Engineer: The target is a transcription elongation factor from Oceanospirillaceae, possibly a single domain of it: MNKRDLLQHIIKQLEAVHQNAIAAAERAHSSATDKENVAENKYDTLGLEAAYLAEGQSRRVAECEEELKAFQRLLGSVKDEPEEIKIGSFVTLEDEQGVVKNIFLAVCAGGLKINYQSKEVMLVTASAPLGKALLGLGIDDEITLKHVDEDKHYQVLDCV

The starting design is a 93-residue minibinder: QEILETKVVDGEISYAKSPNYIIYLFGNPENILSEYSEYKLDVAKRDKDGNVSKATAEVQSYEKDGVHKGVAEAGDTKVEITQKDDVLTFKIN

In silico complex, binder last:
Amino acid sequence: MNKRDLLQHIIKQLEAVHQNAIAAAERAHSSATDKENVAENKYDTLGLEAAYLAEGQSRRVAECEEELKAFQRLLGSVKDEPEEIKIGSFVTLEDEQGVVKNIFLAVCAGGLKINYQSKEVMLVTASAPLGKALLGLGIDDEITLKHVDEDKHYQVLDCV
Amino acid sequence: QEILETKVVDGEISYAKSPNYIIYLFGNPENILSEYSEYKLDVAKRDKDGNVSKATAEVQSYEKDGVHKGVAEAGDTKVEITQKDDVLTFKIN
Repeated sequence: MNKRDLLQHIIKQLEAVHQNAIAAAERAHSSATDKENVAENKYDTLGLEAAYLAEGQSRRVAECEEELKAFQRLLGSVKDEPEEIKIGSFVTLEDEQGVVKNIFLAVCAGGLKINYQSKEVMLVTASAPLGKALLGLGIDDEITLKHVDEDKHYQVLDCV
Repeated sequence: QEILETKVVDGEISYAKSPNYIIYLFGNPENILSEYSEYKLDVAKRDKDGNVSKATAEVQSYEKDGVHKGVAEAGDTKVEITQKDDVLTFKIN
């Protein structure tokens, strides 16, 4: 696994997400300031709803910017070292059904799925349930995640 | 009582509205529910007198049988979230 190459691939995906967020924020802002939406009547909630959406989309743009900065910093410090699982680790898990899952333990952007070298890689943050459970573990360690309906069990097959 | 739907679009927050509710689901990225990420739910609620209140809650999310689910309680508003493919469903209780 070349972690620098993986991180560069992740950054490229996040740049695309960031551009989509900018476009969405621009559309939401246009709707919120549209003269037709603001001036129609006293019960016109469309302008209020559009302003609320525009604020939310602007917050999303700022989040994407911070995510990109965080991944650029990680790119500058990442090492290909087989150690305990920490932020920057690439982890291979096996579930109860024998299905292999490829995880990158990330500082942010949890839930991002990427296709890298014919593998699906999932980003998981250290604050998410799976990420918290993985921190500090190593090869052959097992975890159990408690959920509303059922428990999920995983074994660490590899980490780098 | 109310069931709202919206489509997931990359880079956008997911939101749904009705006469009495506006719900935003914030998550990174693509608003996909999973144990891999943290999601937040913003709820704007209009009461019978026309007053609007707002609350934010963290979503407890999981996957079962290929279906992504979440639960959140924002103020006194309880929301169950289901995602199937690119469709999010919000059930407000």

What does the site look like?

Analyst: A helical stretch of the target presents Tyr52 and Leu53 between the charged Glu49 and Arg59, and the binder's strands lie against it. Binder loops reach a second patch around target Met122, Leu130 and Lys152. All structures and binding effects here are computed, and would take experiments to confirm.

Engineer: The first mutant has tryptophan in place of Glu30, a binder loop residue that grazes target Val17. Would it hurt the binder's grip?

Analyst: No, predicted binding holds steady. The tryptophan rests against target Val17 and Leu112, but this extra hydrophobic contact seems to bring no net benefit, and it is not kept.

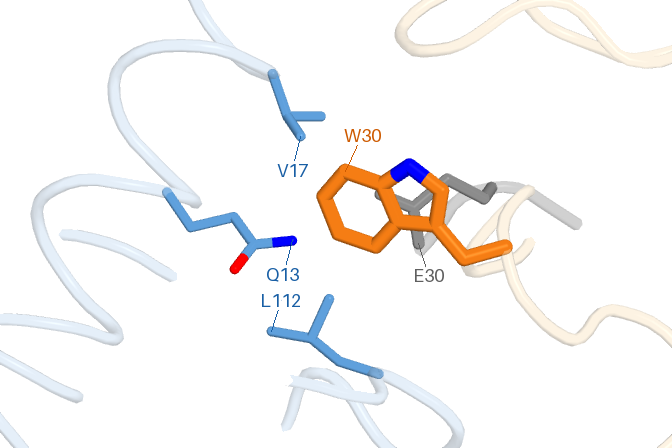
Tryptophan in place of Glu30 near target Val17 and Leu112, with the old side chain gray, the new one orange and target residues blue. Each close-up shows one of several predicted models, with close polar atoms joined by dashes; the text counts only contacts that most of the models share.

Engineer: Binder Ser37, in a loop, brushes target Gly110, Gly111 and Ala128. Is glutamine in its place an improvement?

Analyst: No, modelled binding is neither better nor worse, so serine stays. Glutamine lies against both glycines and hydrogen-bonds to the Gly110 backbone, perhaps just repaying the cost of ordering a flexible side chain.

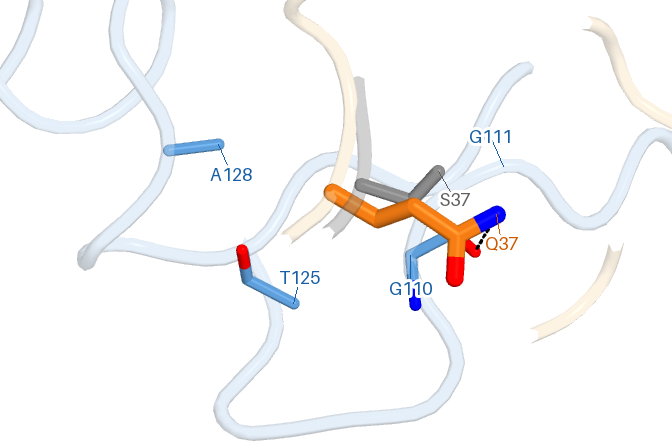
Glutamine in place of Ser37, near target Gly110, Gly111 and Ala128.

Engineer: Characterise the effect of valine in place of Ile22, which meets target Glu49 from the binder's third strand.

Analyst: Neutral: predicted binding is unaltered, and isoleucine remains. Valine touches target Leu48 instead. Both side chains are beta-branched and suit a strand, which may explain the tolerance.

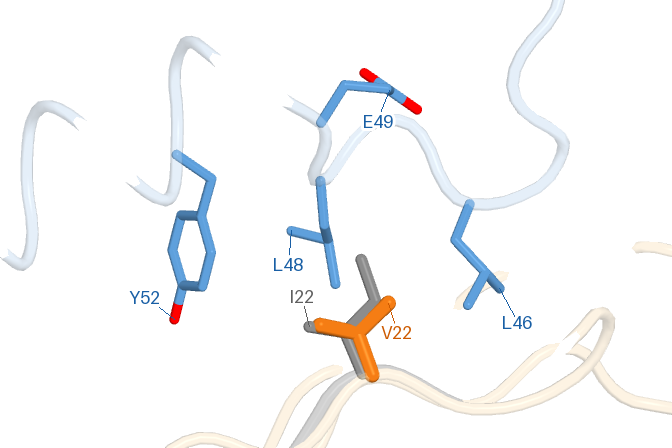
Valine in place of Ile22, near target Leu48 and Glu49.

Engineer: Next come leucine in place of Gly11 and tryptophan in place of Tyr24. The loop glycine skims target Asn20, Ala21, Ala24 and Gln57, while the tyrosine sits on target Tyr52 and Leu53. Would you agree that this beats the running best?

Analyst: I disagree; it is predicted to bind worse and is dropped. No reliable bound arrangement emerges, so there are no contacts to interpret. Both mutations add bulk, and either might crowd the interface.

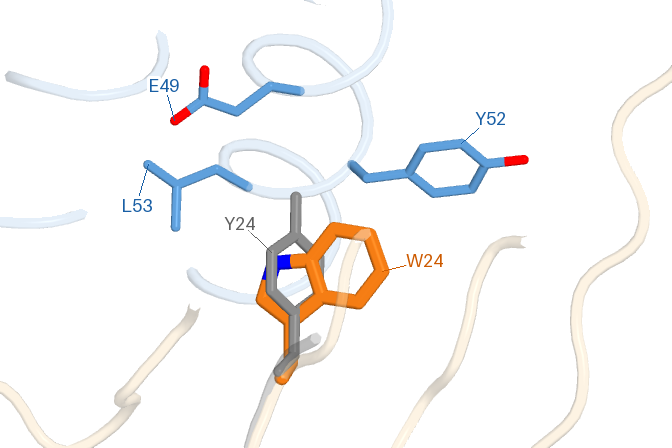
Tryptophan in place of Tyr24, near target Glu49, Tyr52 and Leu53.

Engineer: Binder Asn28, in a loop, lightly touches target Arg60 and Gly110. Rate glutamine in its place: helps, hurts, or neutral?

Analyst: Neutral, by prediction. The longer amide still only grazes those residues, along with target Gly111, so it probably adds little. The starting design remains the running best.

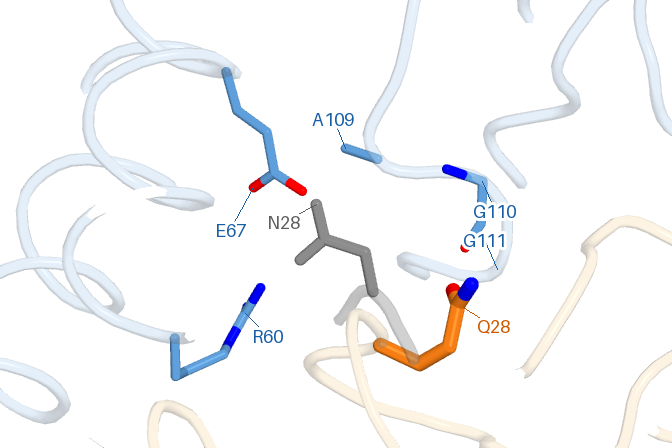
Glutamine in place of Asn28, near target Arg60, Gly110 and Gly111.

Engineer: Would leucine in place of Tyr24, the third-strand residue against target Tyr52 and Leu53, weaken binding?

Analyst: No, it is expected to improve it, and this becomes the running best. Leucine keeps the Tyr52 contact, while binder Lys64 gains a salt bridge to target Asp149. A smaller aliphatic side chain may fit against the helix more easily than a ring.

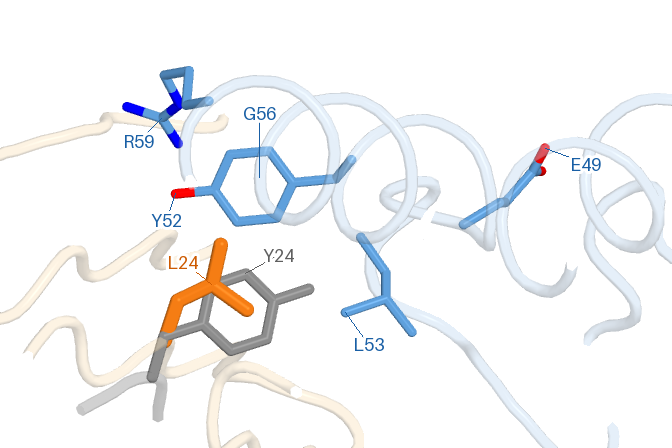
Leucine in place of Tyr24, near target Tyr52 and Leu53.

Engineer: Now take aspartate in place of Glu35 and histidine in place of Tyr62. The loop glutamate forms a salt bridge with target Lys152 and a hydrogen bond with Tyr154; the strand tyrosine touches target Val148. Is that an improvement?

Analyst: No, computed binding is about equal, and neither is kept. Aspartate retains the salt bridge and hydrogen-bonds to target His147, while histidine meets His147 and bonds to target Asp149. Preserving the negative charge may be what keeps things level.

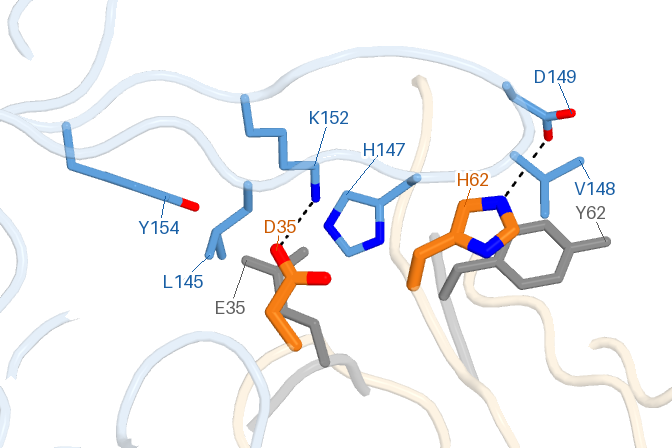
Aspartate in place of Glu35 and histidine in place of Tyr62, near target His147, Asp149 and Lys152.

Engineer: Binder Phe26, on the third strand, lies against target Gly56 and Arg59, and binder Glu30 skims target Val17 and Leu112. How would you characterise arginine in place of Phe26 with glutamine in place of Glu30?

Analyst: Favourable: predicted binding improves, and both carry forward. Arginine forms a salt bridge with target Glu63, despite lying against the like-charged Arg59. Glutamine has no lasting contact. Together they make the binder less negative, which might help, but neither can be credited alone.

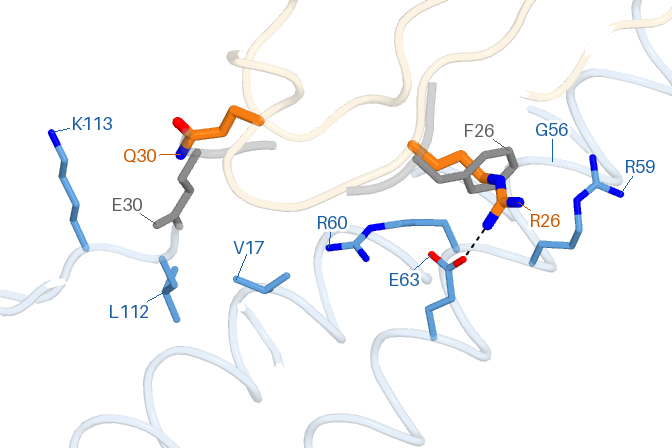
Arginine in place of Phe26 and glutamine in place of Glu30, near target Val17, Arg59 and Glu63.

Engineer: The next mutant has proline in place of Ile13, a loop residue on target Gly56 and Gln57, and histidine in place of Ile22, now on target Glu49 and Tyr52. Suppose I claim it binds better.

Analyst: I disagree; it is modelled as far worse. Proline contacts target Gln57 and Arg60, and histidine adds target Leu46, but binder Leu24 loses target Leu53. Proline may distort the loop, or histidine may be too polar here. Both isoleucines stay.

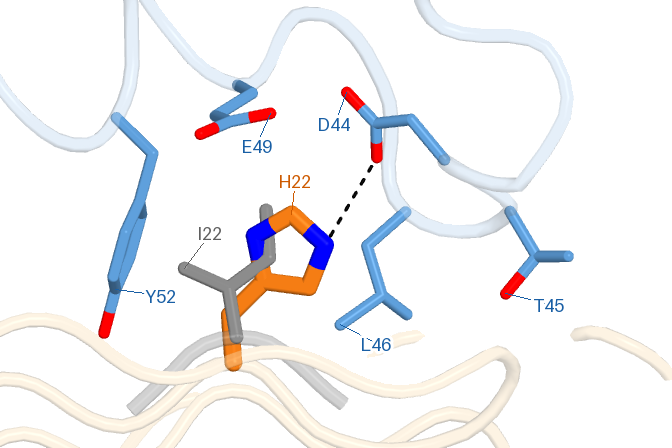
Histidine in place of Ile22, near target Leu46, Glu49 and Tyr52.

Engineer: Binder Leu24 currently touches target Tyr52 and Leu53. Does isoleucine in its place help, hurt, or do neither?

Analyst: It helps predicted binding and joins the running best. Its partners are unchanged, but binder Asp10 and Gly11 gain backbone hydrogen bonds to target Asn20 and Gln57. The different branching may seat the binder better, even though its Arg26 loses the salt bridge.

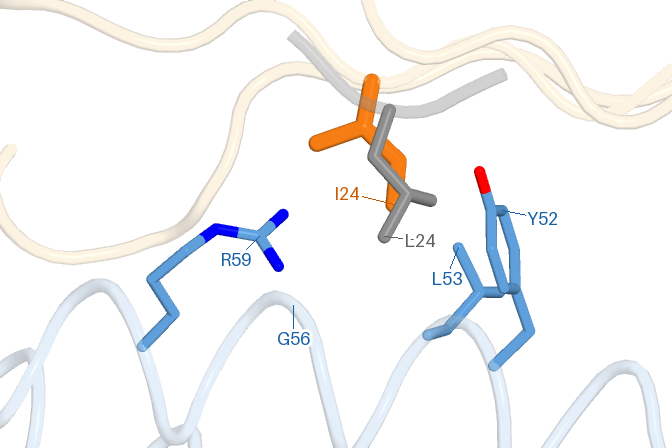
Isoleucine in place of Leu24, near target Tyr52 and Leu53.

Engineer: Would glutamate in place of Pro19, a loop residue just reaching target Leu46, hurt the grip?

Analyst: Yes, predicted binding weakens sharply, so proline stays. Glutamate finds no stable partner, and the backbone bonds from binder Asp10 and Gly11 disappear. Proline's rigidity probably helps shape the binder.

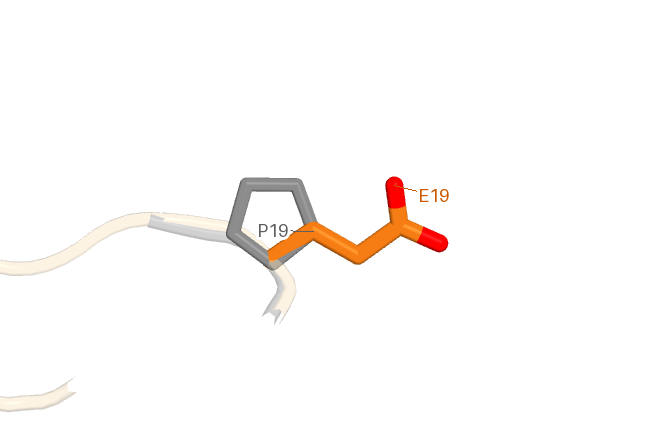
Glutamate in place of Pro19, with the old binder laid onto the new pose and no target residue close enough to draw.

Engineer: Consider alanine in place of Ser37, which rests on target Gly110, with arginine in place of Lys54, a strand residue on target Tyr52. Is this an improvement?

Analyst: No, a large predicted regression, and both are dropped. Those contacts persist and arginine adds a salt bridge to target Glu55, yet binder Asp10 and Gly11 lose their bonds. Either mutation might shift how the binder sits.

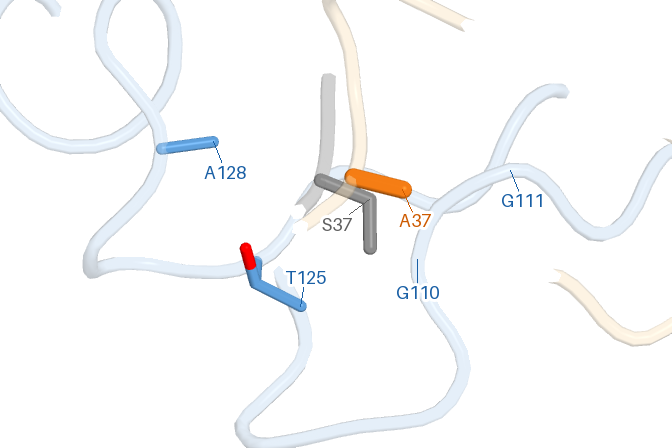
Alanine in place of Ser37, near target Gly110 and Gly111.

Engineer: Characterise alanine in place of Asn28 with serine in place of Glu35. The asparagine touches target Gly111; the glutamate engages target Leu145, Lys152, Tyr154 and the Leu130 backbone.

Analyst: Unfavourable: modelled binding suffers badly, and neither is kept. Alanine meets target Ala109, while serine makes only glancing contacts. Losing the glutamate's network is a plausible cause, though the alanine may contribute.

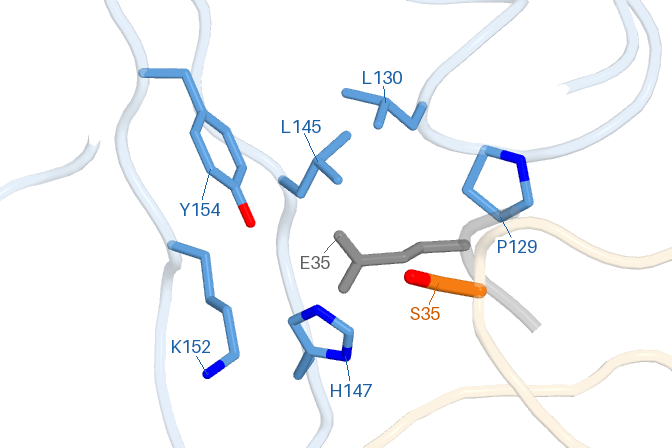
Serine in place of Glu35, near target Leu130, Lys152 and Tyr154.

Engineer: Another mutant puts arginine in place of that same Glu35, and histidine in place of Glu38, a loop residue brushing target Ser127. Better than the running best: agree or disagree?

Analyst: Disagree; it is predicted to bind far worse and is set aside. Histidine hydrogen-bonds to Ser127, but arginine brings a positive charge beside target Lys152. Turning attraction into repulsion likely matters, although the pair cannot isolate it.

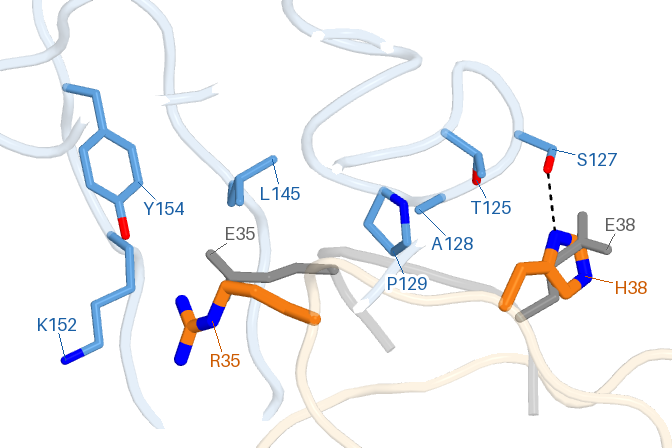
Arginine in place of Glu35 and histidine in place of Glu38, near target Ser127 and Lys152.

Engineer: How do you rate glutamate in place of Asn31, a loop residue against target Gly111 and Met122?

Analyst: It hurts computed binding greatly, so asparagine stays. Glutamate keeps only Gly111, and binder Glu35 loses its backbone bond to target Leu130. A charge may be poorly accommodated beside this largely nonpolar patch.

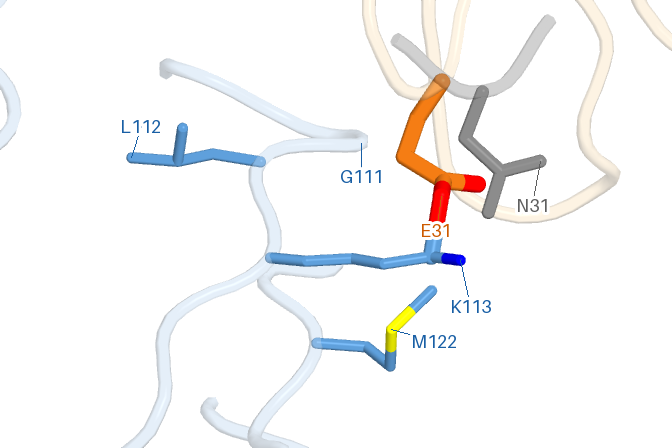
Glutamate in place of Asn31, near target Gly111 and Met122.

Engineer: Binder Val43, on the fourth strand, hardly reaches target Tyr52. Would serine in its place weaken binding?

Analyst: Yes, severely in the prediction, and valine is retained. Serine's backbone hydrogen-bonds to Tyr52, but binder Tyr36 loses its bonds to target Thr125. Valine favours strands, so it may support the sheet that positions other residues.

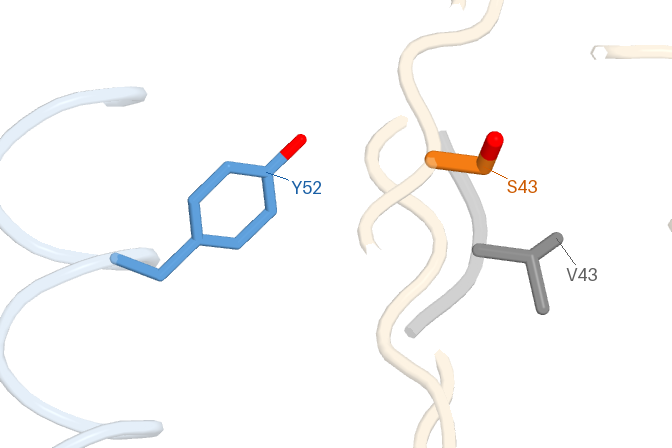
Serine in place of Val43, near target Tyr52.

Engineer: Does methionine in place of Val52, which meets target Leu46 from the fifth strand, improve binding?

Analyst: No, predicted binding falls steeply, so it is dropped. Methionine holds no consistent contact, and binder Ile22 also loses Leu46. A compact side chain seems to fit this hydrophobic cluster better than a long, flexible one.

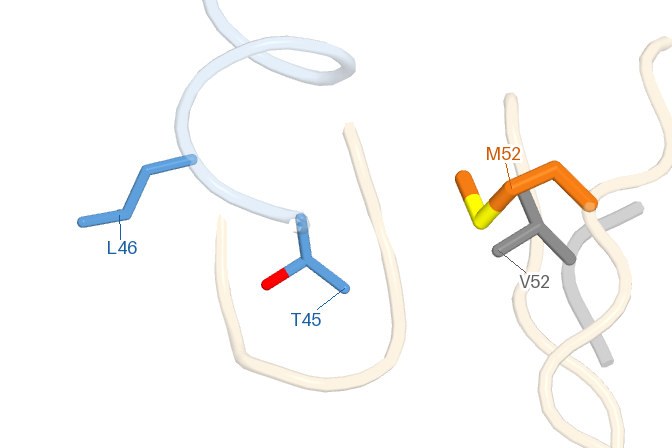
Methionine in place of Val52, near target Thr45 and Leu46.

Engineer: Binder Ile22 now contacts target Leu46, Glu49, Tyr52 and Leu53. What is the effect of phenylalanine in its place?

Analyst: Strongly unfavourable for modelled binding, so isoleucine stays. The ring keeps Glu49 and Tyr52 but loses both leucines, suggesting that shape matters here as well as hydrophobicity.

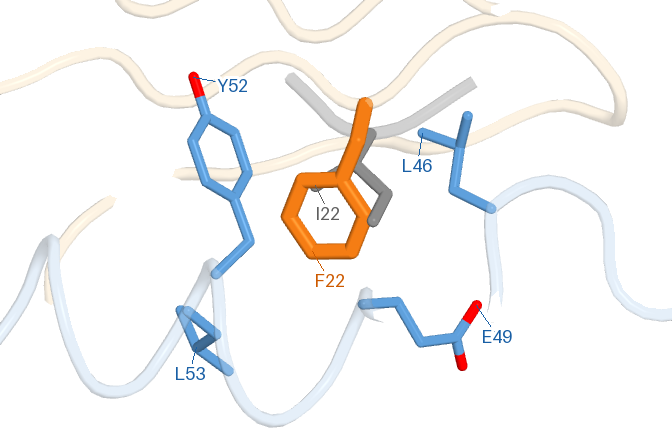
Phenylalanine in place of Ile22, near target Leu46, Glu49, Tyr52 and Leu53.

Engineer: Which design is best overall?

Analyst: The one with isoleucine in place of Tyr24, arginine in place of Phe26 and glutamine in place of Glu30. It is predicted to bind far better than the start, with a confidently modelled interface: QEILETKVVDGEISYAKSPNYIIILRGNPQNILSEYSEYKLDVAKRDKDGNVSKATAEVQSYEKDGVHKGVAEAGDTKVEITQKDDVLTFKIN

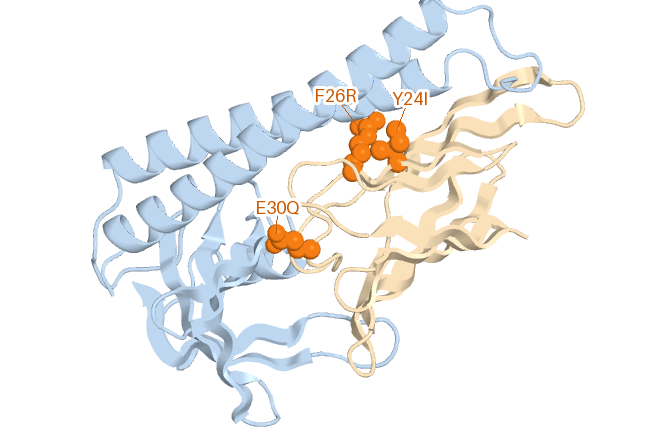
The final complex, with the target pale blue, the binder pale orange and side chains that differ from the start as orange spheres.

Engineer: So what does this target want from a binder?

Analyst: The predictions favour branched aliphatic side chains against target Leu46, Tyr52 and Leu53, supplied by binder Ile13, Ile22, Ile24 and Val52. On either side, binder Lys17 and Asp42 pair with target Glu49 and Arg59, though neither is varied here. Binder Arg26 and Gln30 are supported only as a pair.

At the second patch, they favour an acid at binder position 35 facing target Lys152, and the neutral Asn31 beside target Met122. Binder Tyr36, also unvaried, covers target Met122, Val124 and Leu130. Binder Pro19 and Val43 appear worth keeping despite their scant contact, probably for shape.

Engineer: And what should a design avoid?

Analyst: The predictions disfavour rings at binder positions 22 and 24, methionine at 52, glutamate at 19 or 31, serine at 43 and, judging from paired mutations, losing the acid at 35. They also give little reason to chase an isolated salt bridge, since the one from binder Arg26 to target Glu63 returns in several much poorer mutants. They favour keeping the strands and loops seated together across the whole site.